Target, a DsrE family protein from Desulfovibrio: MQPDTERQPEKLCIIWSSRDPEVARNLVFMYGGNALPKGWWKEVTLVVWGPSQQMLAFDAATRKELSLLQERGVHIIACRACAERYNLTAVLEEMGLEVDYVGAFFTSVLKSPEWSSVTF

Starting design, a 94-residue minibinder: NHLSEARRNRIAEELLPQILKVAKELLGVSQGEEGEVNVAVFQNAEKGELIIPVQFGKAVFRVVVDLRRQTLLIEDTKTGKSRRVEARAPALNQ

Predicted structure:
Amino acid sequence: MQPDTERQPEKLCIIWSSRDPEVARNLVFMYGGNALPKGWWKEVTLVVWGPSQQMLAFDAATRKELSLLQERGVHIIACRACAERYNLTAVLEEMGLEVDYVGAFFTSVLKSPEWSSVTF
Amino acid sequence: NHLSEARRNRIAEELLPQILKVAKELLGVSQGEEGEVNVAVFQNAEKGELIIPVQFGKAVFRVVVDLRRQTLLIEDTKTGKSRRVEARAPALNQ
Repeated sequence: MQPDTERQPEKLCIIWSSRDPEVARNLVFMYGGNALPKGWWKEVTLVVWGPSQQMLAFDAATRKELSLLQERGVHIIACRACAERYNLTAVLEEMGLEVDYVGAFFTSVLKSPEWSSVTF
Repeated sequence: NHLSEARRNRIAEELLPQILKVAKELLGVSQGEEGEVNVAVFQNAEKGELIIPVQFGKAVFRVVVDLRRQTLLIEDTKTGKSRRVEARAPALNQ
């Protein structure tokens, strides 16, 4: 008898890594911004992990889009290890973002049937 | 009270020459040193501050404008070297 393969995860973890503004707008913010209001997911976490942190710190339009995701209930975490490498920890914290180590969390996402993940 | 986005941007634009001068001194490079410059501006209204992160080449500086005292704190985020100077921008007085 197969495991319950019809169970569908209800939580989405989006890893946003790319600094490409078209990836940010057309994939991360478009899908991430619709996921909760459209009822596609019960919970959405966006992890800002990699060069996307540099775009976020220095592009005002990107910061406005991120604020809209927060208003819609998306939980946002910036990877602290990357922020330390880029020397952006203080800047990201002053923007009001949660900055934390995310390796254990993401590992739990990858191993959990309750989560799906996608990396952009 | 919150400053408008246009006024915050104008303050940062007017301060940028002063910020870059200090940043290059903190890096120990000549004032003629070239590098990519990226600037952002946001406000902490509760503290009466503007936060102006500045990238010059690979270095990132945390710049805090105290709007009441009209001072700049300019800190190299990698080394922690910093300097406080008087902020000189006409838009601060509008």

The site is mostly helical. The target presents hydrophobic A57, F58, L88, A90, V91 and M95 alongside polar Q54, R63, K64, E94 and the loop residue N87. The binder meets it mainly with three strands. All structures and binding outcomes here are predictions, with no experiment behind them.

## V39G

Honestly, the V39G mutant looks like a large step backward in predicted binding. Binder V39, in the first strand, only grazes target F58, yet with glycine no reliable complex emerges. Valine favors strands and glycine is flexible, so the cost may lie in the binder's fold. The starting design remains the incumbent, the best so far.

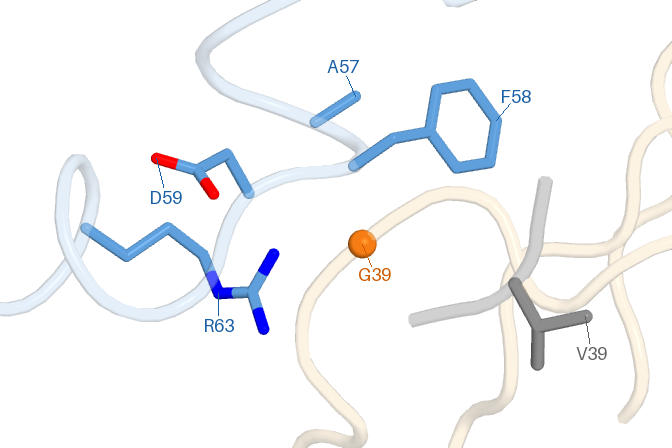
V39G laid onto the incumbent's pose near target A57, F58, D59 and R63, with the old side chain gray, the new orange and the target blue. In every panel, a dashed line is a polar contact in that particular model; the text follows the consensus of the predictions, so the two can differ.

## I51T

After I51T, the binder is predicted to bind about as before. In the second strand, threonine rests against target E94 just as isoleucine does, suggesting that a smaller, polar side chain serves equally well. The replacement is not kept.

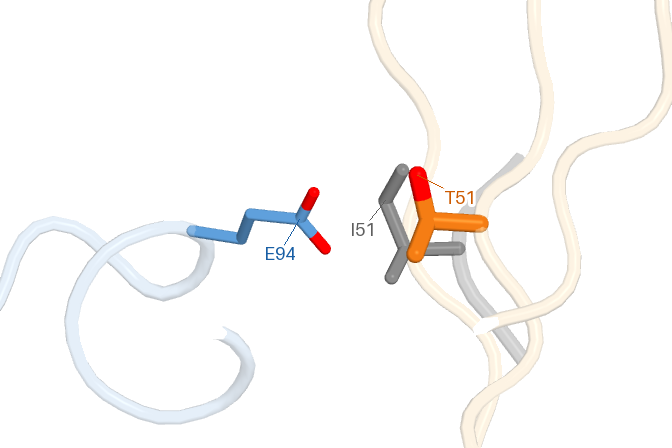
I51T beside target E94.

## V41I/R62Y

The V41I/R62Y variant, set against the incumbent, is predicted to be a far weaker binder and is dropped. Binder V41 brushes target R63, while R62, in the third strand, forms a salt bridge with target E94. The mutant has no dependable placement. Losing the charge pair is a plausible cause, but neither replacement is tested alone.

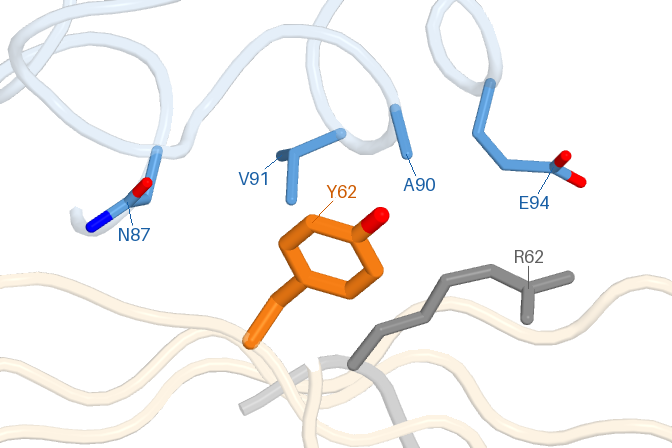
R62Y near target N87, A90, V91 and E94.

## G32D

G32D leaves predicted binding about the same. This binder loop position has no lasting contact with the target as either residue, so the incumbent stays.

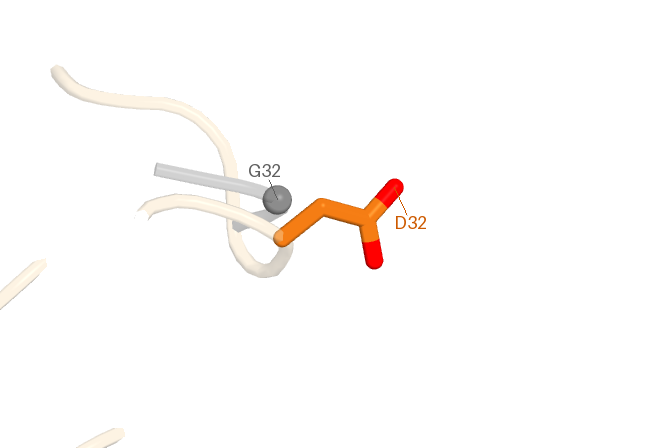
G32D, with no target residue close enough to draw.

## I51T/K58E

What the I51T/K58E variant does to predicted binding is improve it. Binder T51 still lies against target E94. In a binder loop, K58 has no stable contact, whereas E58 makes a backbone hydrogen bond to target N87. Binder F42 also trades target M95 for D59 and A60. Since I51T alone changes little, K58E probably supplies the gain, though a backbone bond does not itself explain a preference for glutamate. Both replacements enter the new incumbent.

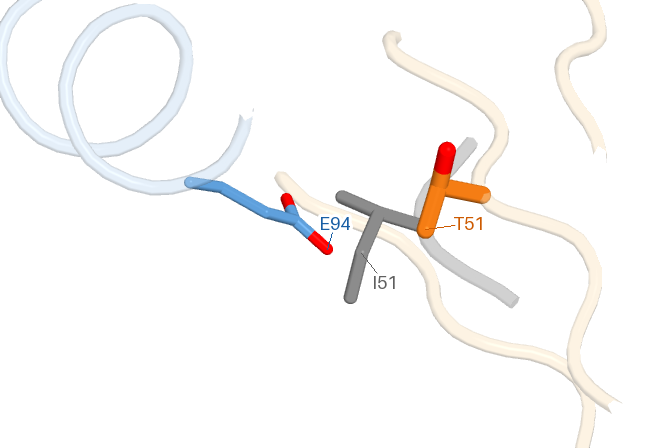
I51T next to target E94.

## P53L/K78M

Honestly, P53L/K78M looks like a big setback for predicted binding. Binder P53, in the second strand, sits against target F58 and V91, and the loop residue K78 leans on target N87. With both replaced, no convincing pose is found, and the blame cannot be divided. Neither is kept.

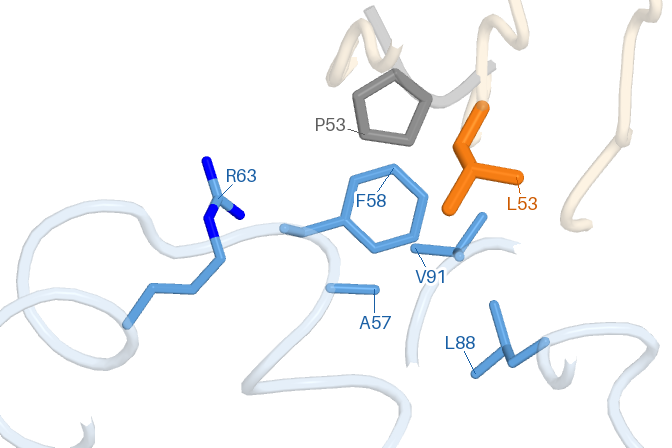
P53L among target A57, F58, R63, L88 and V91.

## F42N

After F42N, the binder is predicted to bind more loosely. The ring of binder F42, in the first strand, covers target D59, A60 and R63. Asparagine offers a hydrogen bond to R63 instead, which apparently does not repay the lost packing. F42 stays.

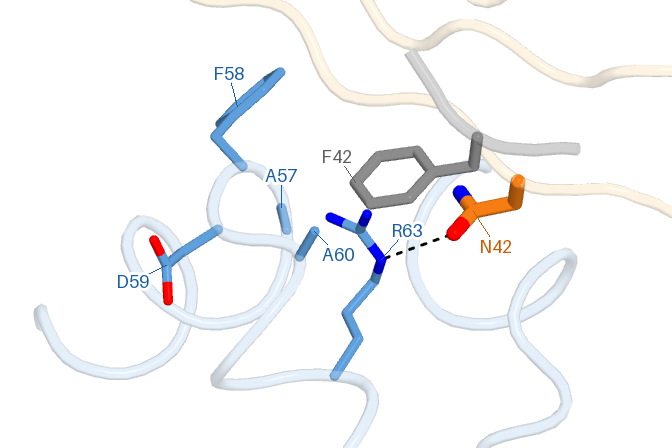
F42N near target A57, F58, D59, A60 and R63.

## A40P/E58N

The A40P/E58N variant is a much weaker predicted binder than the incumbent and is discarded. Binder A40 nestles against target F58 and binder E58 bonds to target N87, but the mutant has no trustworthy pose. Proline lacks the backbone NH used in strand pairing and may distort the first strand, although E58N could contribute.

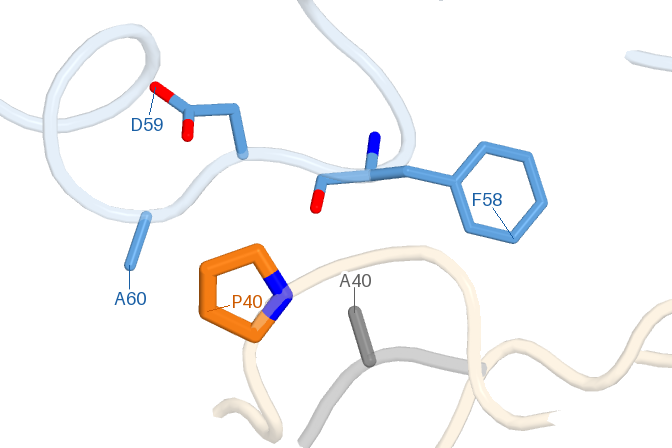
A40P laid onto the incumbent's pose near target F58, D59 and A60.

## F42Y

F42Y makes predicted binding weaker. Tyrosine donates a hydrogen bond to the backbone of target A57 and touches R63 and M95, but gives up phenylalanine's contacts with D59 and A60. Binder R62 also stops packing against target E94. As with asparagine, a new polar bond seems a poor exchange for the original fit, and F42 is retained.

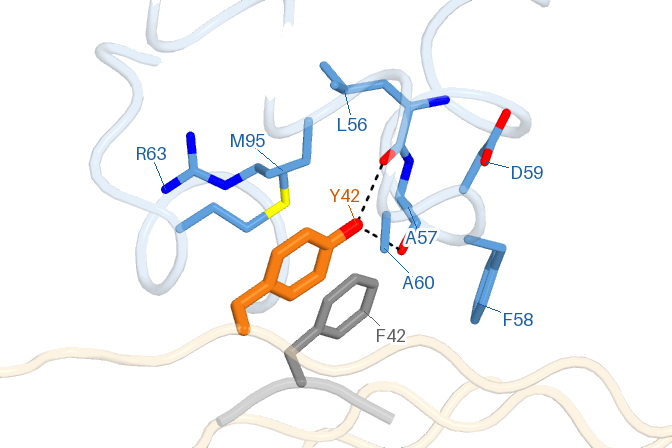
F42Y among target L56, A57, F58, D59, A60, R63 and M95.

## N38W/E58S

What N38W/E58S does to predicted binding is reduce it sharply. Binder N38, in the first strand, lies against target F58, and binder E58 holds the link to target N87. No credible complex forms after the change. Tryptophan may be too bulky, but the loop replacement confounds that reading. The incumbent stands.

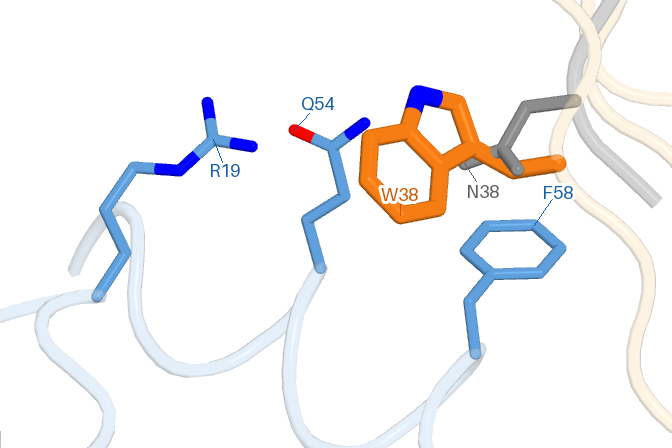
N38W near target R19, Q54 and F58.

## F42I/R62Q

Honestly, the F42I/R62Q mutant looks like a major step backward in the predictions and is dropped. It removes the binder's ring from target D59, A60 and R63, along with the arginine that touches target A90 and pairs with E94. Glutamine cannot supply that charge, and the binder finds no settled position. Either loss could matter.

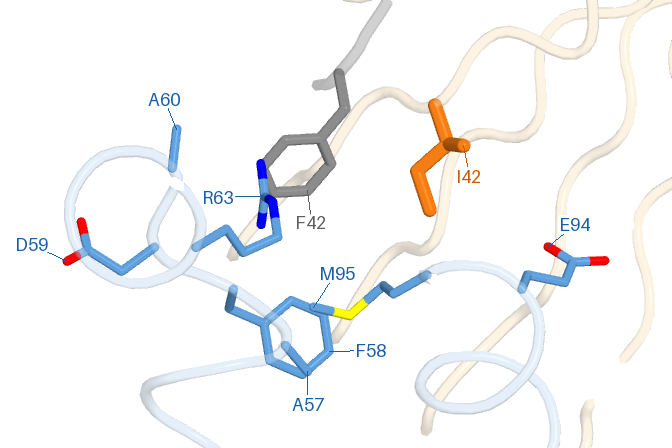
F42I near target A57, F58, D59, A60, R63, E94 and M95.

## F42I/R62F

After F42I/R62F, the binder is expected to bind far more loosely. The same ring and salt bridge are removed, and again no reliable pose results. An aromatic residue at binder position 62 does no more than glutamine to rescue the pair, though the shared F42I might be responsible both times. The incumbent is unchanged.

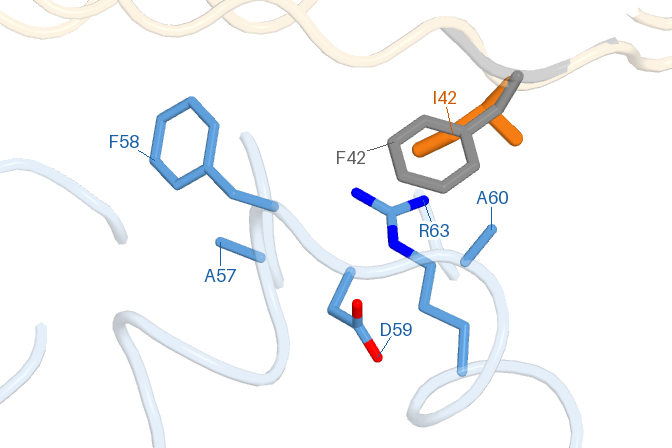
F42I laid onto the incumbent's pose near target A57, F58, D59, A60 and R63.

## E58D/R62A

The E58D/R62A variant, set against the incumbent, is expected to be a weaker binder and is not kept. The shorter binder D58 loses the bond to target N87, and A62 reaches neither target A90 nor E94. The pose moves: binder F42 leaves target D59 and A60 for M95, and binder P53 comes off target F58. The binder still docks, so the salt bridge appears dispensable for docking, even if it may add predicted strength.

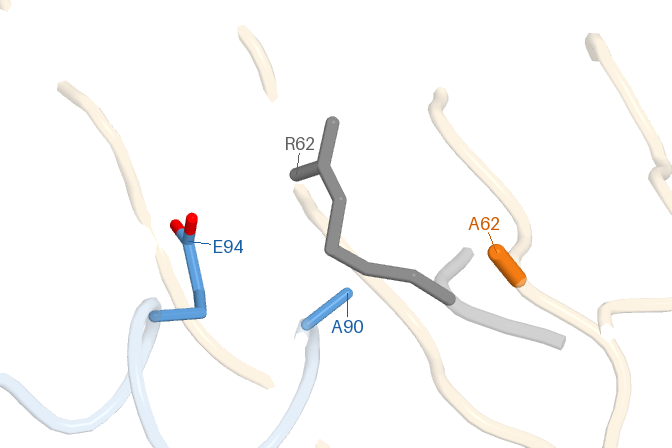
R62A beside target A90 and E94.

## N38Y/A40F

N38Y/A40F makes predicted binding much weaker. Binder N38 and A40 both sit against target F58, and with rings at both positions no believable pose remains. Crowding around F58 is a reasonable inference, as with N38W. The small residues stay.

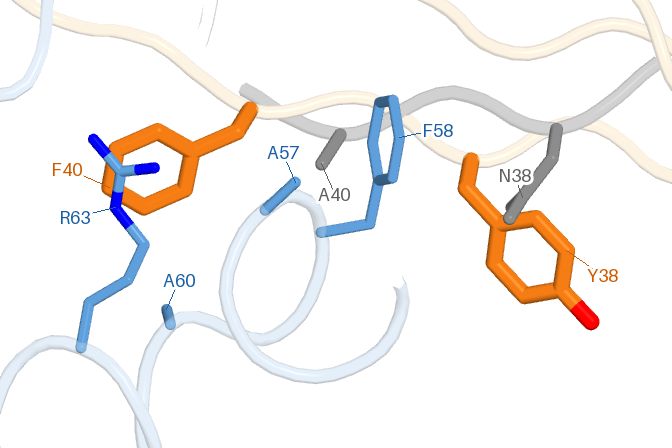
A40F and N38Y near target A57, F58, A60 and R63.

## P53I

What P53I does to predicted binding is improve it greatly. Isoleucine touches the same target residues as proline, F58 and V91, but the binder repositions. Binder F42 moves from target D59 and A60 onto V91 and E94, binder E5 gains a salt bridge with target K64, and binder V60 leaves target L88. Isoleucine restores a backbone NH and suits a strand, which may seat the sheet better against this hydrophobic patch. It also suggests that losing proline is not by itself the trouble with P53L/K78M. This mutant becomes the incumbent.

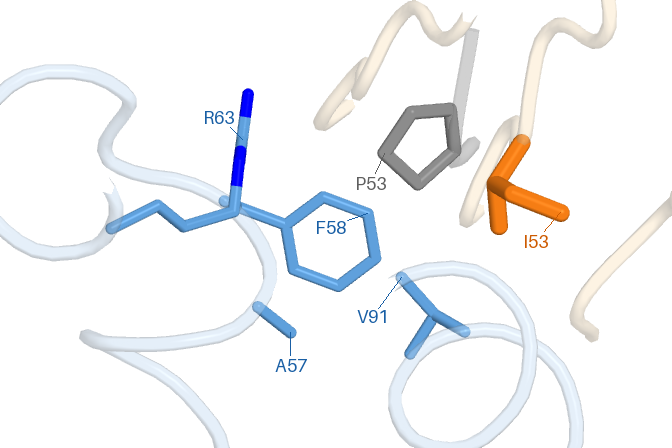
P53I among target A57, F58, R63 and V91.

## Q43Y/I53F

Honestly, Q43Y/I53F looks like an improvement in predicted binding. Binder position 43, in the first strand, has no persistent target contact before or after. Binder F53 keeps isoleucine's contact with target V91, leaves F58 and spreads onto A90 and E94, while binder T51 loses a hydrogen bond to E94. The broader ring may account for the gain, but an indirect effect of Y43 cannot be excluded. Both replacements are kept.

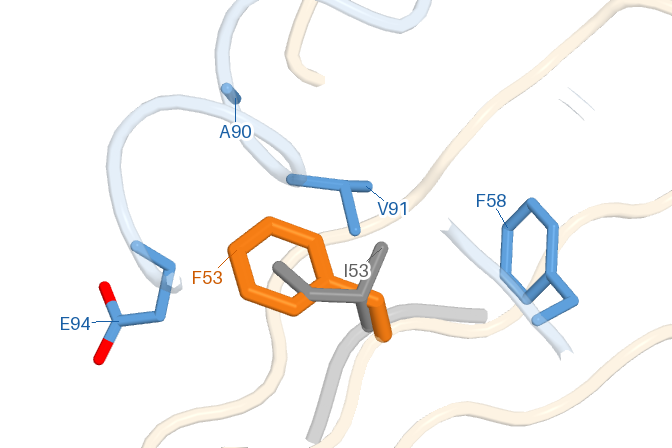
I53F near target F58, A90, V91 and E94.

## The resulting design

The best design carries Q43Y/I51T/P53F/K58E. It is predicted to bind far better than the start, with a confidently modelled interface.

Its sequence: NHLSEARRNRIAEELLPQILKVAKELLGVSQGEEGEVNVAVFYNAEKGELTIFVQFGEAVFRVVVDLRRQTLLIEDTKTGKSRRVEARAPALNQ

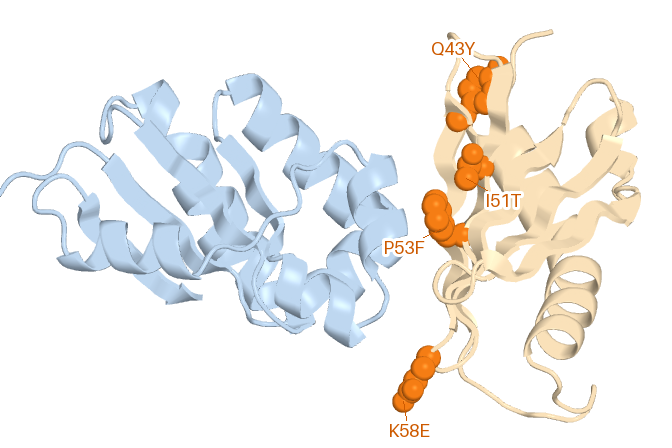
The final complex, with the target pale blue, the binder pale orange and side chains that differ from the start as orange spheres.

The predictions favor hydrophobic coverage around target V91. Binder position 53 does well with isoleucine and, alongside Y43, better with phenylalanine, which spans target A90, V91 and E94. Position 42 favors phenylalanine, here against target R63, V91, E94 and M95. Target F58 is met by compact binder N38 and A40, and by Q55, which also hydrogen-bonds to target Q54.

Around that core, the modelled interface pairs acidic binder E5 with target K64 and links binder E58 to target N87 through a backbone hydrogen bond. Binder V60 and T77 rest on target N87 and A90 respectively, and position 51 accepts isoleucine or threonine beside target E94. R62 is prudent to keep, although its salt bridge is not among the final contacts and it is never replaced alone.

The predictions disfavor glycine at binder position 39 and asparagine or tyrosine at 42. With less certainty, because these come only in pairs, they also argue against proline at 40, large rings at 38 and 40, isoleucine at 42, shorter side chains in place of E58, and the P53L/K78M combination.